The target is an invasion associated locus B family protein from Hyphomicrobiales.

Target sequence: MKIMRLSSLSALSAFVLLAASSPSAAEEELSWHAWAGEGGASLVYGMAESDYVLLSLACESADGPVMLFFPYEPEGAQDGAAYRLTLEAGSQALTIETTGSRMEMDDLFMLEGQLPKGEELKGLLGGTGVLKVSVGKDVTELPLTSAGDAAREFLAVCAP

Starting binder sequence: DFDELMDGFLKFMGFRMKYYNEVRELAEKGELSPEELKEAKKILKELDKIFLEMLKERNRHFRQ

Co-folded model of the target and the binder:
Amino acid sequence: MKIMRLSSLSALSAFVLLAASSPSAAEEELSWHAWAGEGGASLVYGMAESDYVLLSLACESADGPVMLFFPYEPEGAQDGAAYRLTLEAGSQALTIETTGSRMEMDDLFMLEGQLPKGEELKGLLGGTGVLKVSVGKDVTELPLTSAGDAAREFLAVCAP
Amino acid sequence: DFDELMDGFLKFMGFRMKYYNEVRELAEKGELSPEELKEAKKILKELDKIFLEMLKERNRHFRQ
């Protein structure tokens, strides 16, 4: 009798597909997250509820600077040294000077600088393609596809 | 609660930035003795340690 045959395997394939749908956690591993309060805001690209963060922006208030934090170790990194950092998305670009800091307890190097608050920043974060972060010859690409609402929330506070 | 944690993080970020800028400005003017500069650098490293812990705490509370 062959009735239990390959047509039933299609149902088993659907069961396997149901098991594969569990990767919703994988789709949430890296994304844009925002928080906005009455005075300041934060925007982060990284893994939710995790120390794994690739880029962080924040402002204490709308009147203050937008701070950038980029955990990245350039070649020959020196504590307190200056590093030029360029953000690019579409036709928009911003270049800033950052200061590097060695966070010795975690063996982490972090670049820190200020972003100008203008149309270039709004264009960079409001785009839909890829945000490129360049330091020297190295380029880190961050997809903007998940940034939409988070970027708007952040910009409404920090760059109105 | 998360809003208080985030507000505290942003305020500490601002304080650390202001302290760093003030130290840099005084050093560029030659208005810090070698002893004062050494102490300021020590304080900056302590602020870095606190800031990193606050960054980690913020990151752990960012939910989907």

All structures and effects on binding described here are computed predictions, not measurements.

## Candidate 1

Would M6I with F51V make the binder better?

Prediction: Probably not; it looks far worse. In the starting design, Met6 in the binder's first helix rests on target Trp35, and Phe51 in the second rests on target Phe69. The variant cannot be placed reliably on the target. Shorter-reaching, branched side chains may fail to maintain these contacts, though neither edit can be blamed individually.

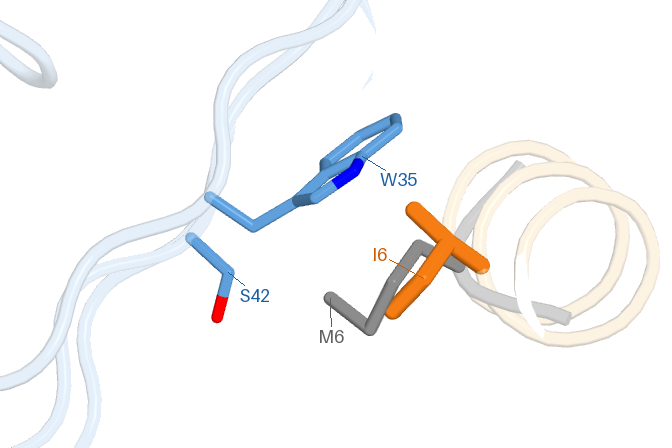
M6I laid onto the earlier pose near target Trp35 and Ser42, with the old side chain gray, the new one orange and target residues blue. Here and below, any dashes link polar atoms that lie close in one sampled model; some don't hold up in repeat predictions, and the text doesn't count them.

## Candidate 2

What do Y20K and N21E mean for target engagement?

Prediction: Probably stronger engagement. In the first helix, Tyr20 and Asn21 only graze target Thr99 and Gln114, respectively. Lys20 forms a salt bridge with target Glu112, already paired with binder Arg16, while Glu21 finds no steady partner. The added charge pair is a plausible explanation, although the edits are not separated. Both enter the running best.

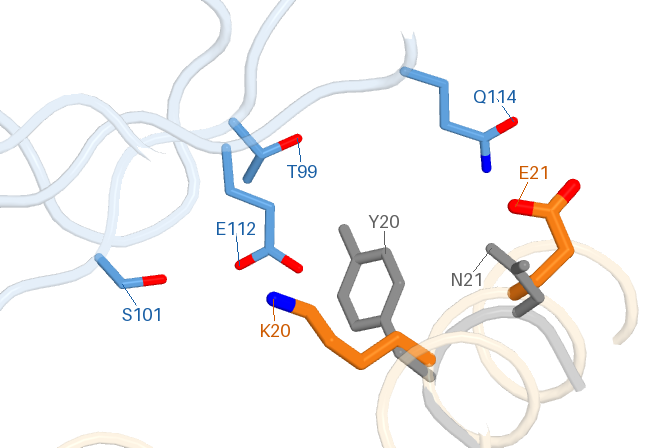
Y20K and N21E with target Thr99, Ser101, Glu112 and Gln114.

## Candidate 3

Would the variant with F2M and D48H bind better or worse than the running best?

Prediction: Far worse. Binder Phe2 lies against target Trp35, which Met2 hardly reaches. In the second helix, Asp48 contacts target Met103, whereas His48 hydrogen-bonds to Ser101 instead. Losing the contact between aromatic rings may be costly, but either edit could be responsible.

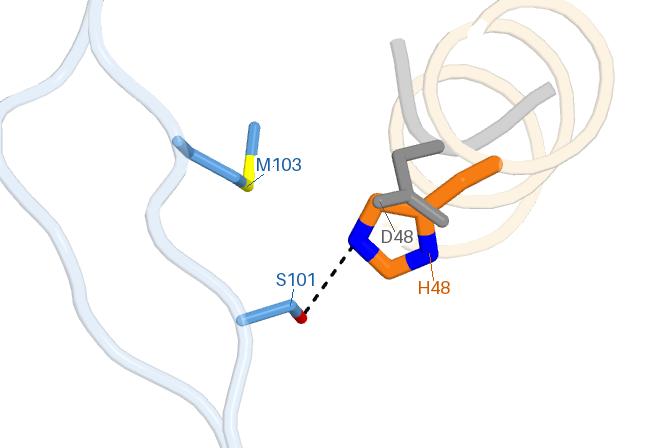
D48H with target Ser101 and Met103.

## Candidate 4

Would M17R, S33T and R58P together be a gain or a loss for binding?

Prediction: Neither one. Arg17 keeps the methionine's contacts with target Pro65 and Met67 and adds a salt bridge to Glu60. Binder position 33, in the connecting loop, has no lasting target contact either way. Pro58 gives up the arginine's hydrogen bonds to target Ser42 and Ser56, so those may be dispensable, or gains and losses may cancel.

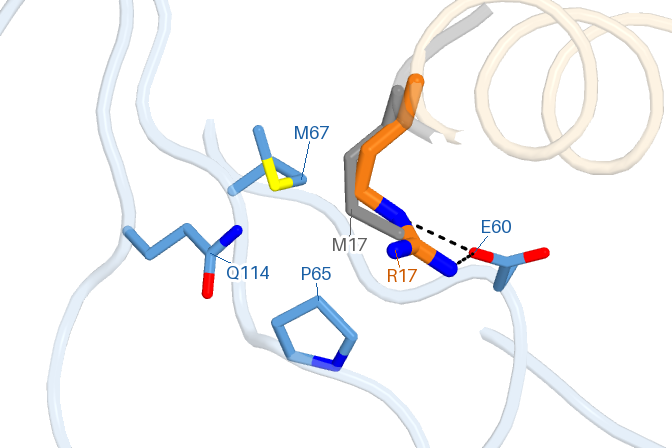
M17R with target Glu60, Pro65, Met67 and Gln114.

## Candidate 5

Would you expect M6R, E53F and R60H to help this binder engage the target?

Prediction: No, they should greatly hinder engagement. Arg6 still touches target Trp35, but binder Phe2 and Asp3 lose it. Phe53 drops the glutamate's contact with target Met105, and His60 replaces a salt bridge to target Asp51 with a hydrogen bond. Several changes could therefore share the blame.

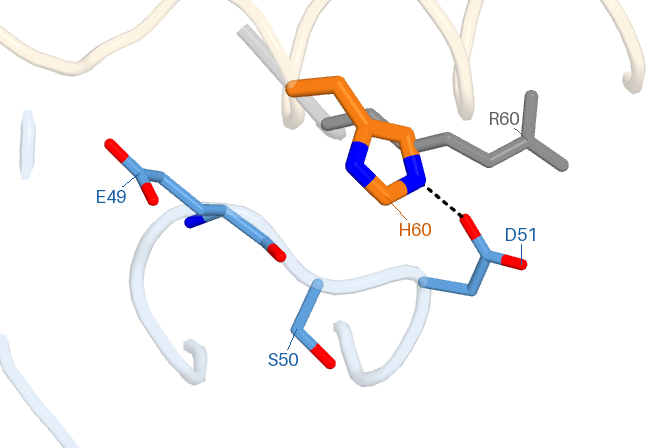
R60H with target Glu49, Ser50 and Asp51.

## Candidate 6

Would F51D disrupt binding to the target?

Prediction: Yes, severely. Binder Phe51 packs against target Phe69, while Asp51 holds no steady contact. Farther away, binder Asp3 and Phe62 lose their packing on target Trp35. This lone edit suggests that the nonpolar patch at Phe69 needs a hydrophobic partner, which a small, charged side chain cannot provide.

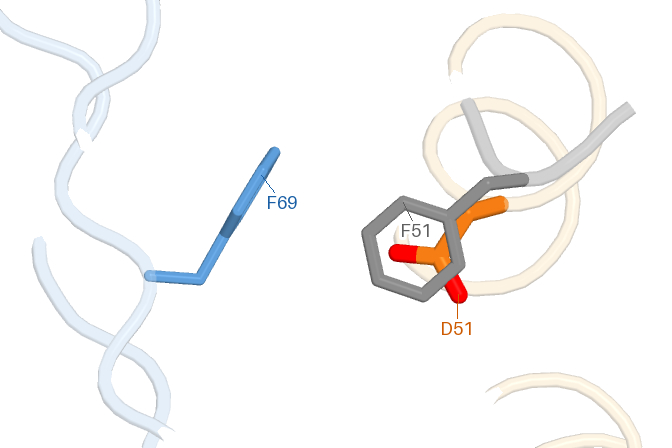
F51D with target Phe69.

## Candidate 7

Would L10E, L52M and F62V make the binder better?

Prediction: Probably not; it looks worse. Binder Leu10 covers target Trp35, Gly40 and Ala41; Glu10 leaves the tryptophan and hydrogen-bonds to nearby backbone. Met52 keeps the leucine's contacts with target Met103 and Asp106 and also touches Leu108 and Met110. In the binder's tail, Val62 retains target His33 and Trp35 but loses Ala34, Val44 and a backbone bond to Glu49. Reduced nonpolar cover around Trp35 may outweigh the additions.

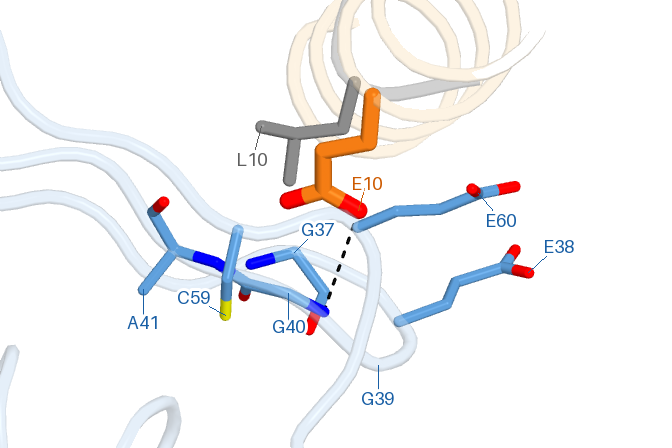
L10E with target residues Gly37 through Ala41, Cys59 and Glu60.

## Candidate 8

What does R60L mean for target engagement?

Prediction: Probably much weaker engagement. Near the end of the second helix, Arg60 forms a salt bridge with target Asp51. Leu60 touches target Val53 instead, and the binder shifts, its Met13 losing target Ala58 and Cys59. The charge pair likely helps hold the binder in place, which also fits the poor showing of the variant containing His60.

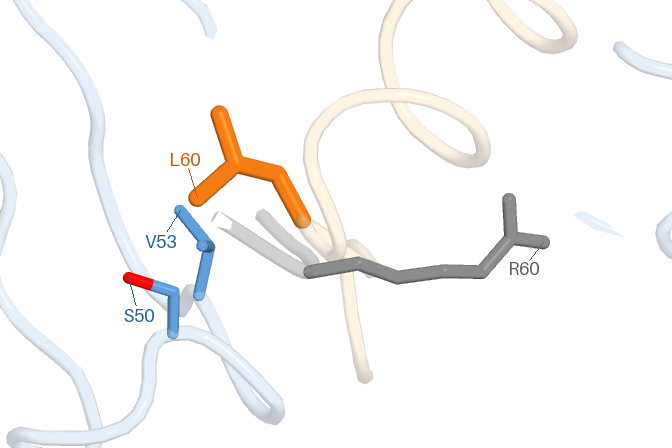
R60L with target Ser50 and Val53, the old binder laid onto the new pose.

## Candidate 9

Would the L10F variant bind better or worse than the running best?

Prediction: Neither; about the same. Phe10 preserves the leucine's contacts with target Trp35, Gly40 and Ala41 and extends to Cys59 and Glu60. There seems to be room for a larger hydrophobic group, but no reward for it, so Leu10 stays.

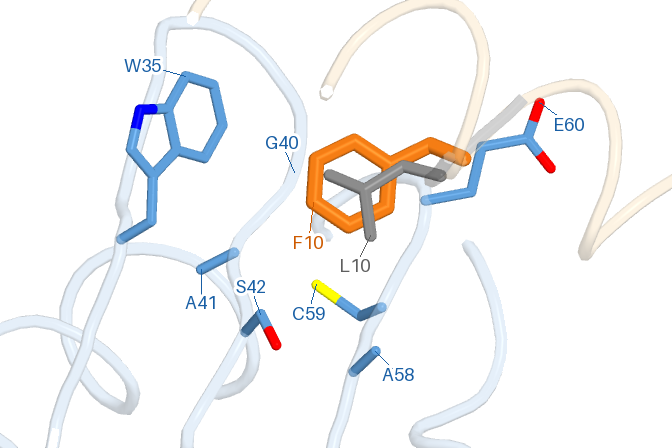
L10F with target Trp35, Gly40, Ala41, Cys59 and Glu60.

## Candidate 10

Would D7K be a gain or a loss for binding?

Prediction: A gain. Both side chains at this first-helix position only brush target Trp35, so direct contacts do not explain the result. Charge might: Asp7 comes close to target Glu38 in candidates 5 and 7, and lysine would remove that possible repulsion. D7K joins the running best.

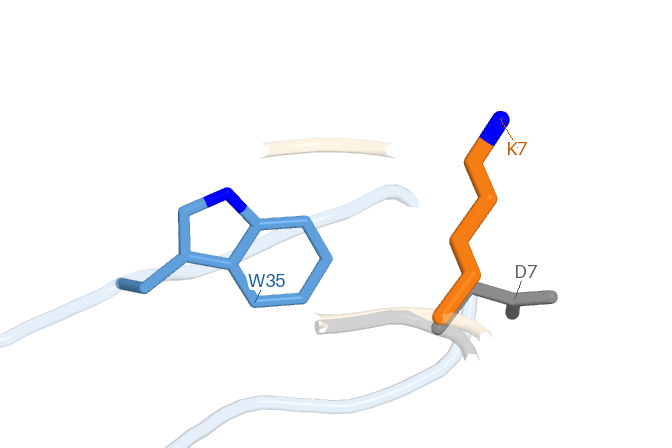
D7K with target Trp35.

## Candidate 11

Would you expect M6L, F62K and R63K to help this binder engage the target?

Prediction: No, they should hinder engagement. Leu6 keeps target Trp35 and adds Ala36, but binder Asp3 and Leu10 lose the tryptophan. Lys62 touches only target Glu49, abandoning the phenylalanine's site on His33, Ala34, Trp35 and Val44. Lys63 pairs with target Glu153, whereas Arg63 rests on Glu49. The vacated site is a plausible cause, though not an isolated one.

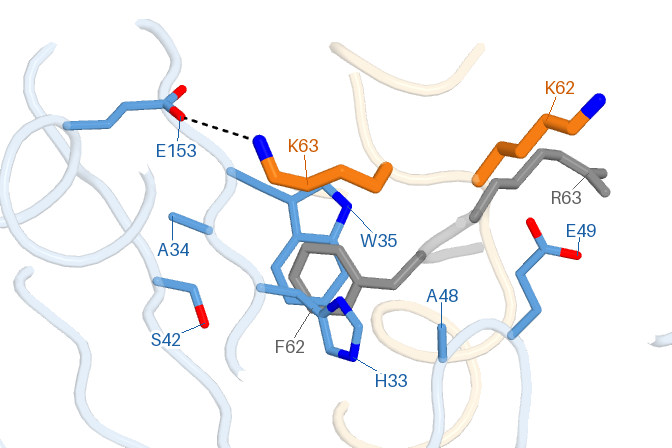
F62K and R63K with target His33, Ala34, Trp35, Glu49 and Glu153.

## Candidate 12

Would M17R alone disrupt binding to the target?

Prediction: No, binding looks undisturbed. Arginine's long hydrocarbon stem can stand in for methionine against target Pro65 and Met67. Its salt bridge to target Glu60 brings no evident benefit, perhaps because water competes for both charges. The running best stands.

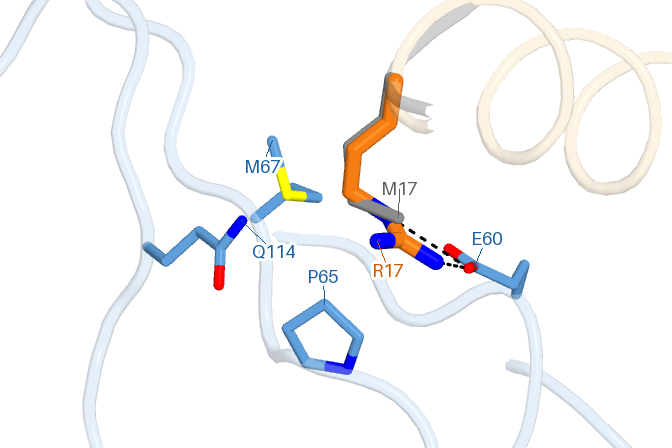
M17R with target Glu60, Pro65, Met67 and Gln114.

## Candidate 13

Would G14N with F62R make the binder better?

Prediction: Probably not; it looks unchanged. Asn14, in the first helix, rests on target Glu60, which glycine scarcely reaches. Arg62 loses target Ala34 and Trp35 but keeps His33, Val44 and the backbone bond to Glu49, and it hydrogen-bonds to the backbone of Met47 and Ser50. Unlike valine or lysine, it preserves both the Val44 contact and that Glu49 bond, which may explain the tolerance.

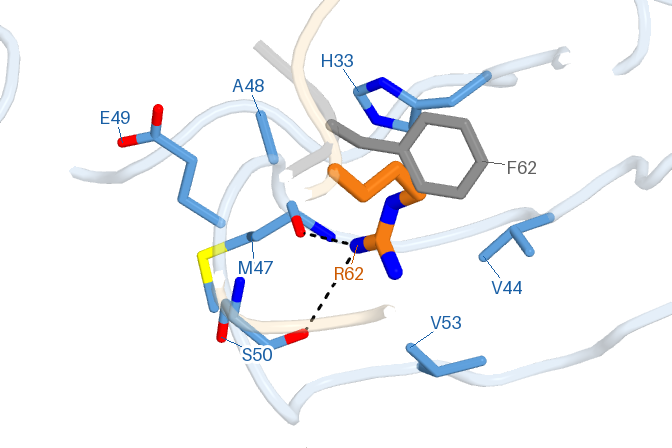
F62R with target His33, Val44, Met47, Glu49 and Ser50.

## Candidate 14

What does N59F mean for target engagement?

Prediction: Probably weaker engagement. Asn59, late in the second helix, sits against target Val53. Phe59 spreads across target His33, Val44, Tyr52, Val53 and the stretch from Gly46 to Ala48, but binder Glu21, Leu55 and Arg58 lose their respective contacts with target Gln114, Met110 and Ser42. The ring may be too bulky to let the rest of the binder settle.

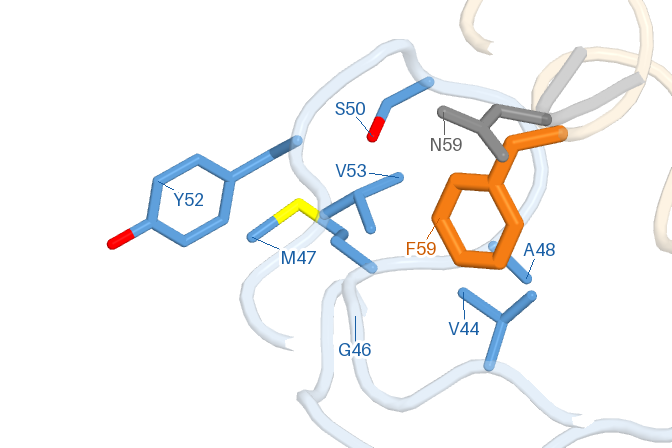
N59F with target Val44, Gly46, Met47, Ala48, Tyr52 and Val53.

## Candidate 15

Would the F9Y variant bind better or worse than the running best?

Prediction: Neither; about the same. Phe9, in the first helix, has no steady target contact, and Tyr9 just skims target Ser42, Ser56 and Phe69. Binder Asn59 gains hydrogen bonds to the backbone of target Met47 and Ser50, while binder Leu55 moves from Met110 to Val53. These changes bring no net advantage, and the edit is set aside.

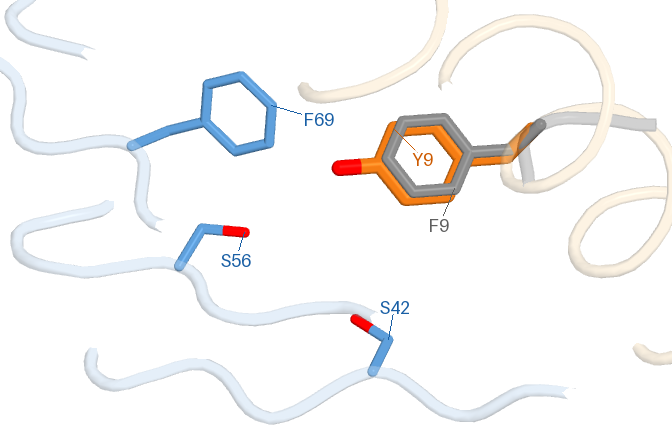
F9Y with target Ser42, Ser56 and Phe69.

## Candidate 16

Would F9Y, M17R and R58V together be a gain or a loss for binding?

Prediction: A gain. Tyr9 lightly touches target Ser42 and Ser56, whose hydrogen bonds to binder Arg58 vanish with Val58. Arg17 lies on target Pro65 and Met67, this time without a salt bridge, and binder Leu55 and Asn59 rearrange as in candidate 15. F9Y and M17R are each neutral alone, so the benefit may come from R58V or from the combination; the contacts do not settle which. All three are kept.

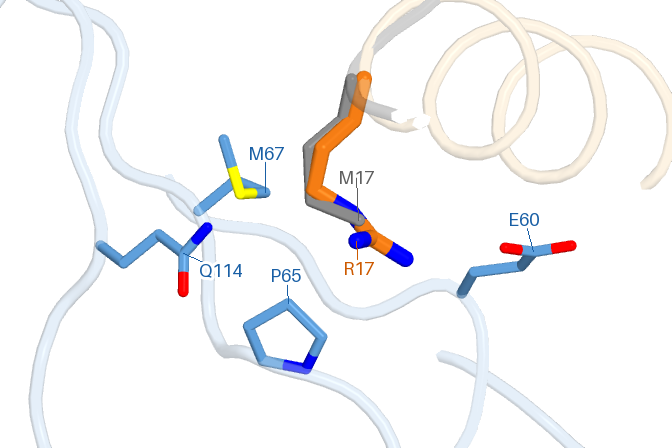
M17R with target Glu60, Pro65, Met67 and Gln114.

## What the predictions favor

Candidate 16 is the best design overall. It carries D7K, F9Y, M17R, Y20K, N21E and R58V, and is predicted to bind far better than the start, with a confidently modelled interface.

Final binder sequence: DFDELMKGYLKFMGFRRKYKEEVRELAEKGELSPEELKEAKKILKELDKIFLEMLKEVNRHFRQ

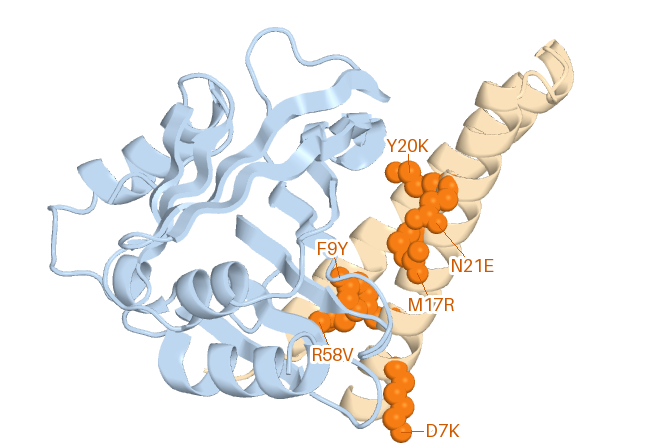
The final complex, with the target pale blue, the binder pale orange and side chains that differ from the start as orange spheres.

The predictions favor hydrophobic cover over the target's strands. Binder Phe2, Met6, Leu10 and Phe62 surround target Trp35, while Met13 and Phe51 meet Phe69, and Leu52 meets Met103. Position 10 accepts leucine or phenylalanine, position 17 methionine or arginine, and position 62 appears to tolerate arginine.

They also favor positive charges facing the target's acidic residues: binder Arg60 at Asp51, Arg16 and Lys20 at Glu112, and lysine rather than aspartate at position 7. Position 59 suits a small polar side chain that can bond to target backbone, and position 58 need not bond to the target's serines.

The clearest things to avoid are an acidic residue at binder position 51, loss of the positive charge at 60 and a bulky ring at 59. Stripping cover from target Trp35 also looks risky, though that evidence comes from combined edits.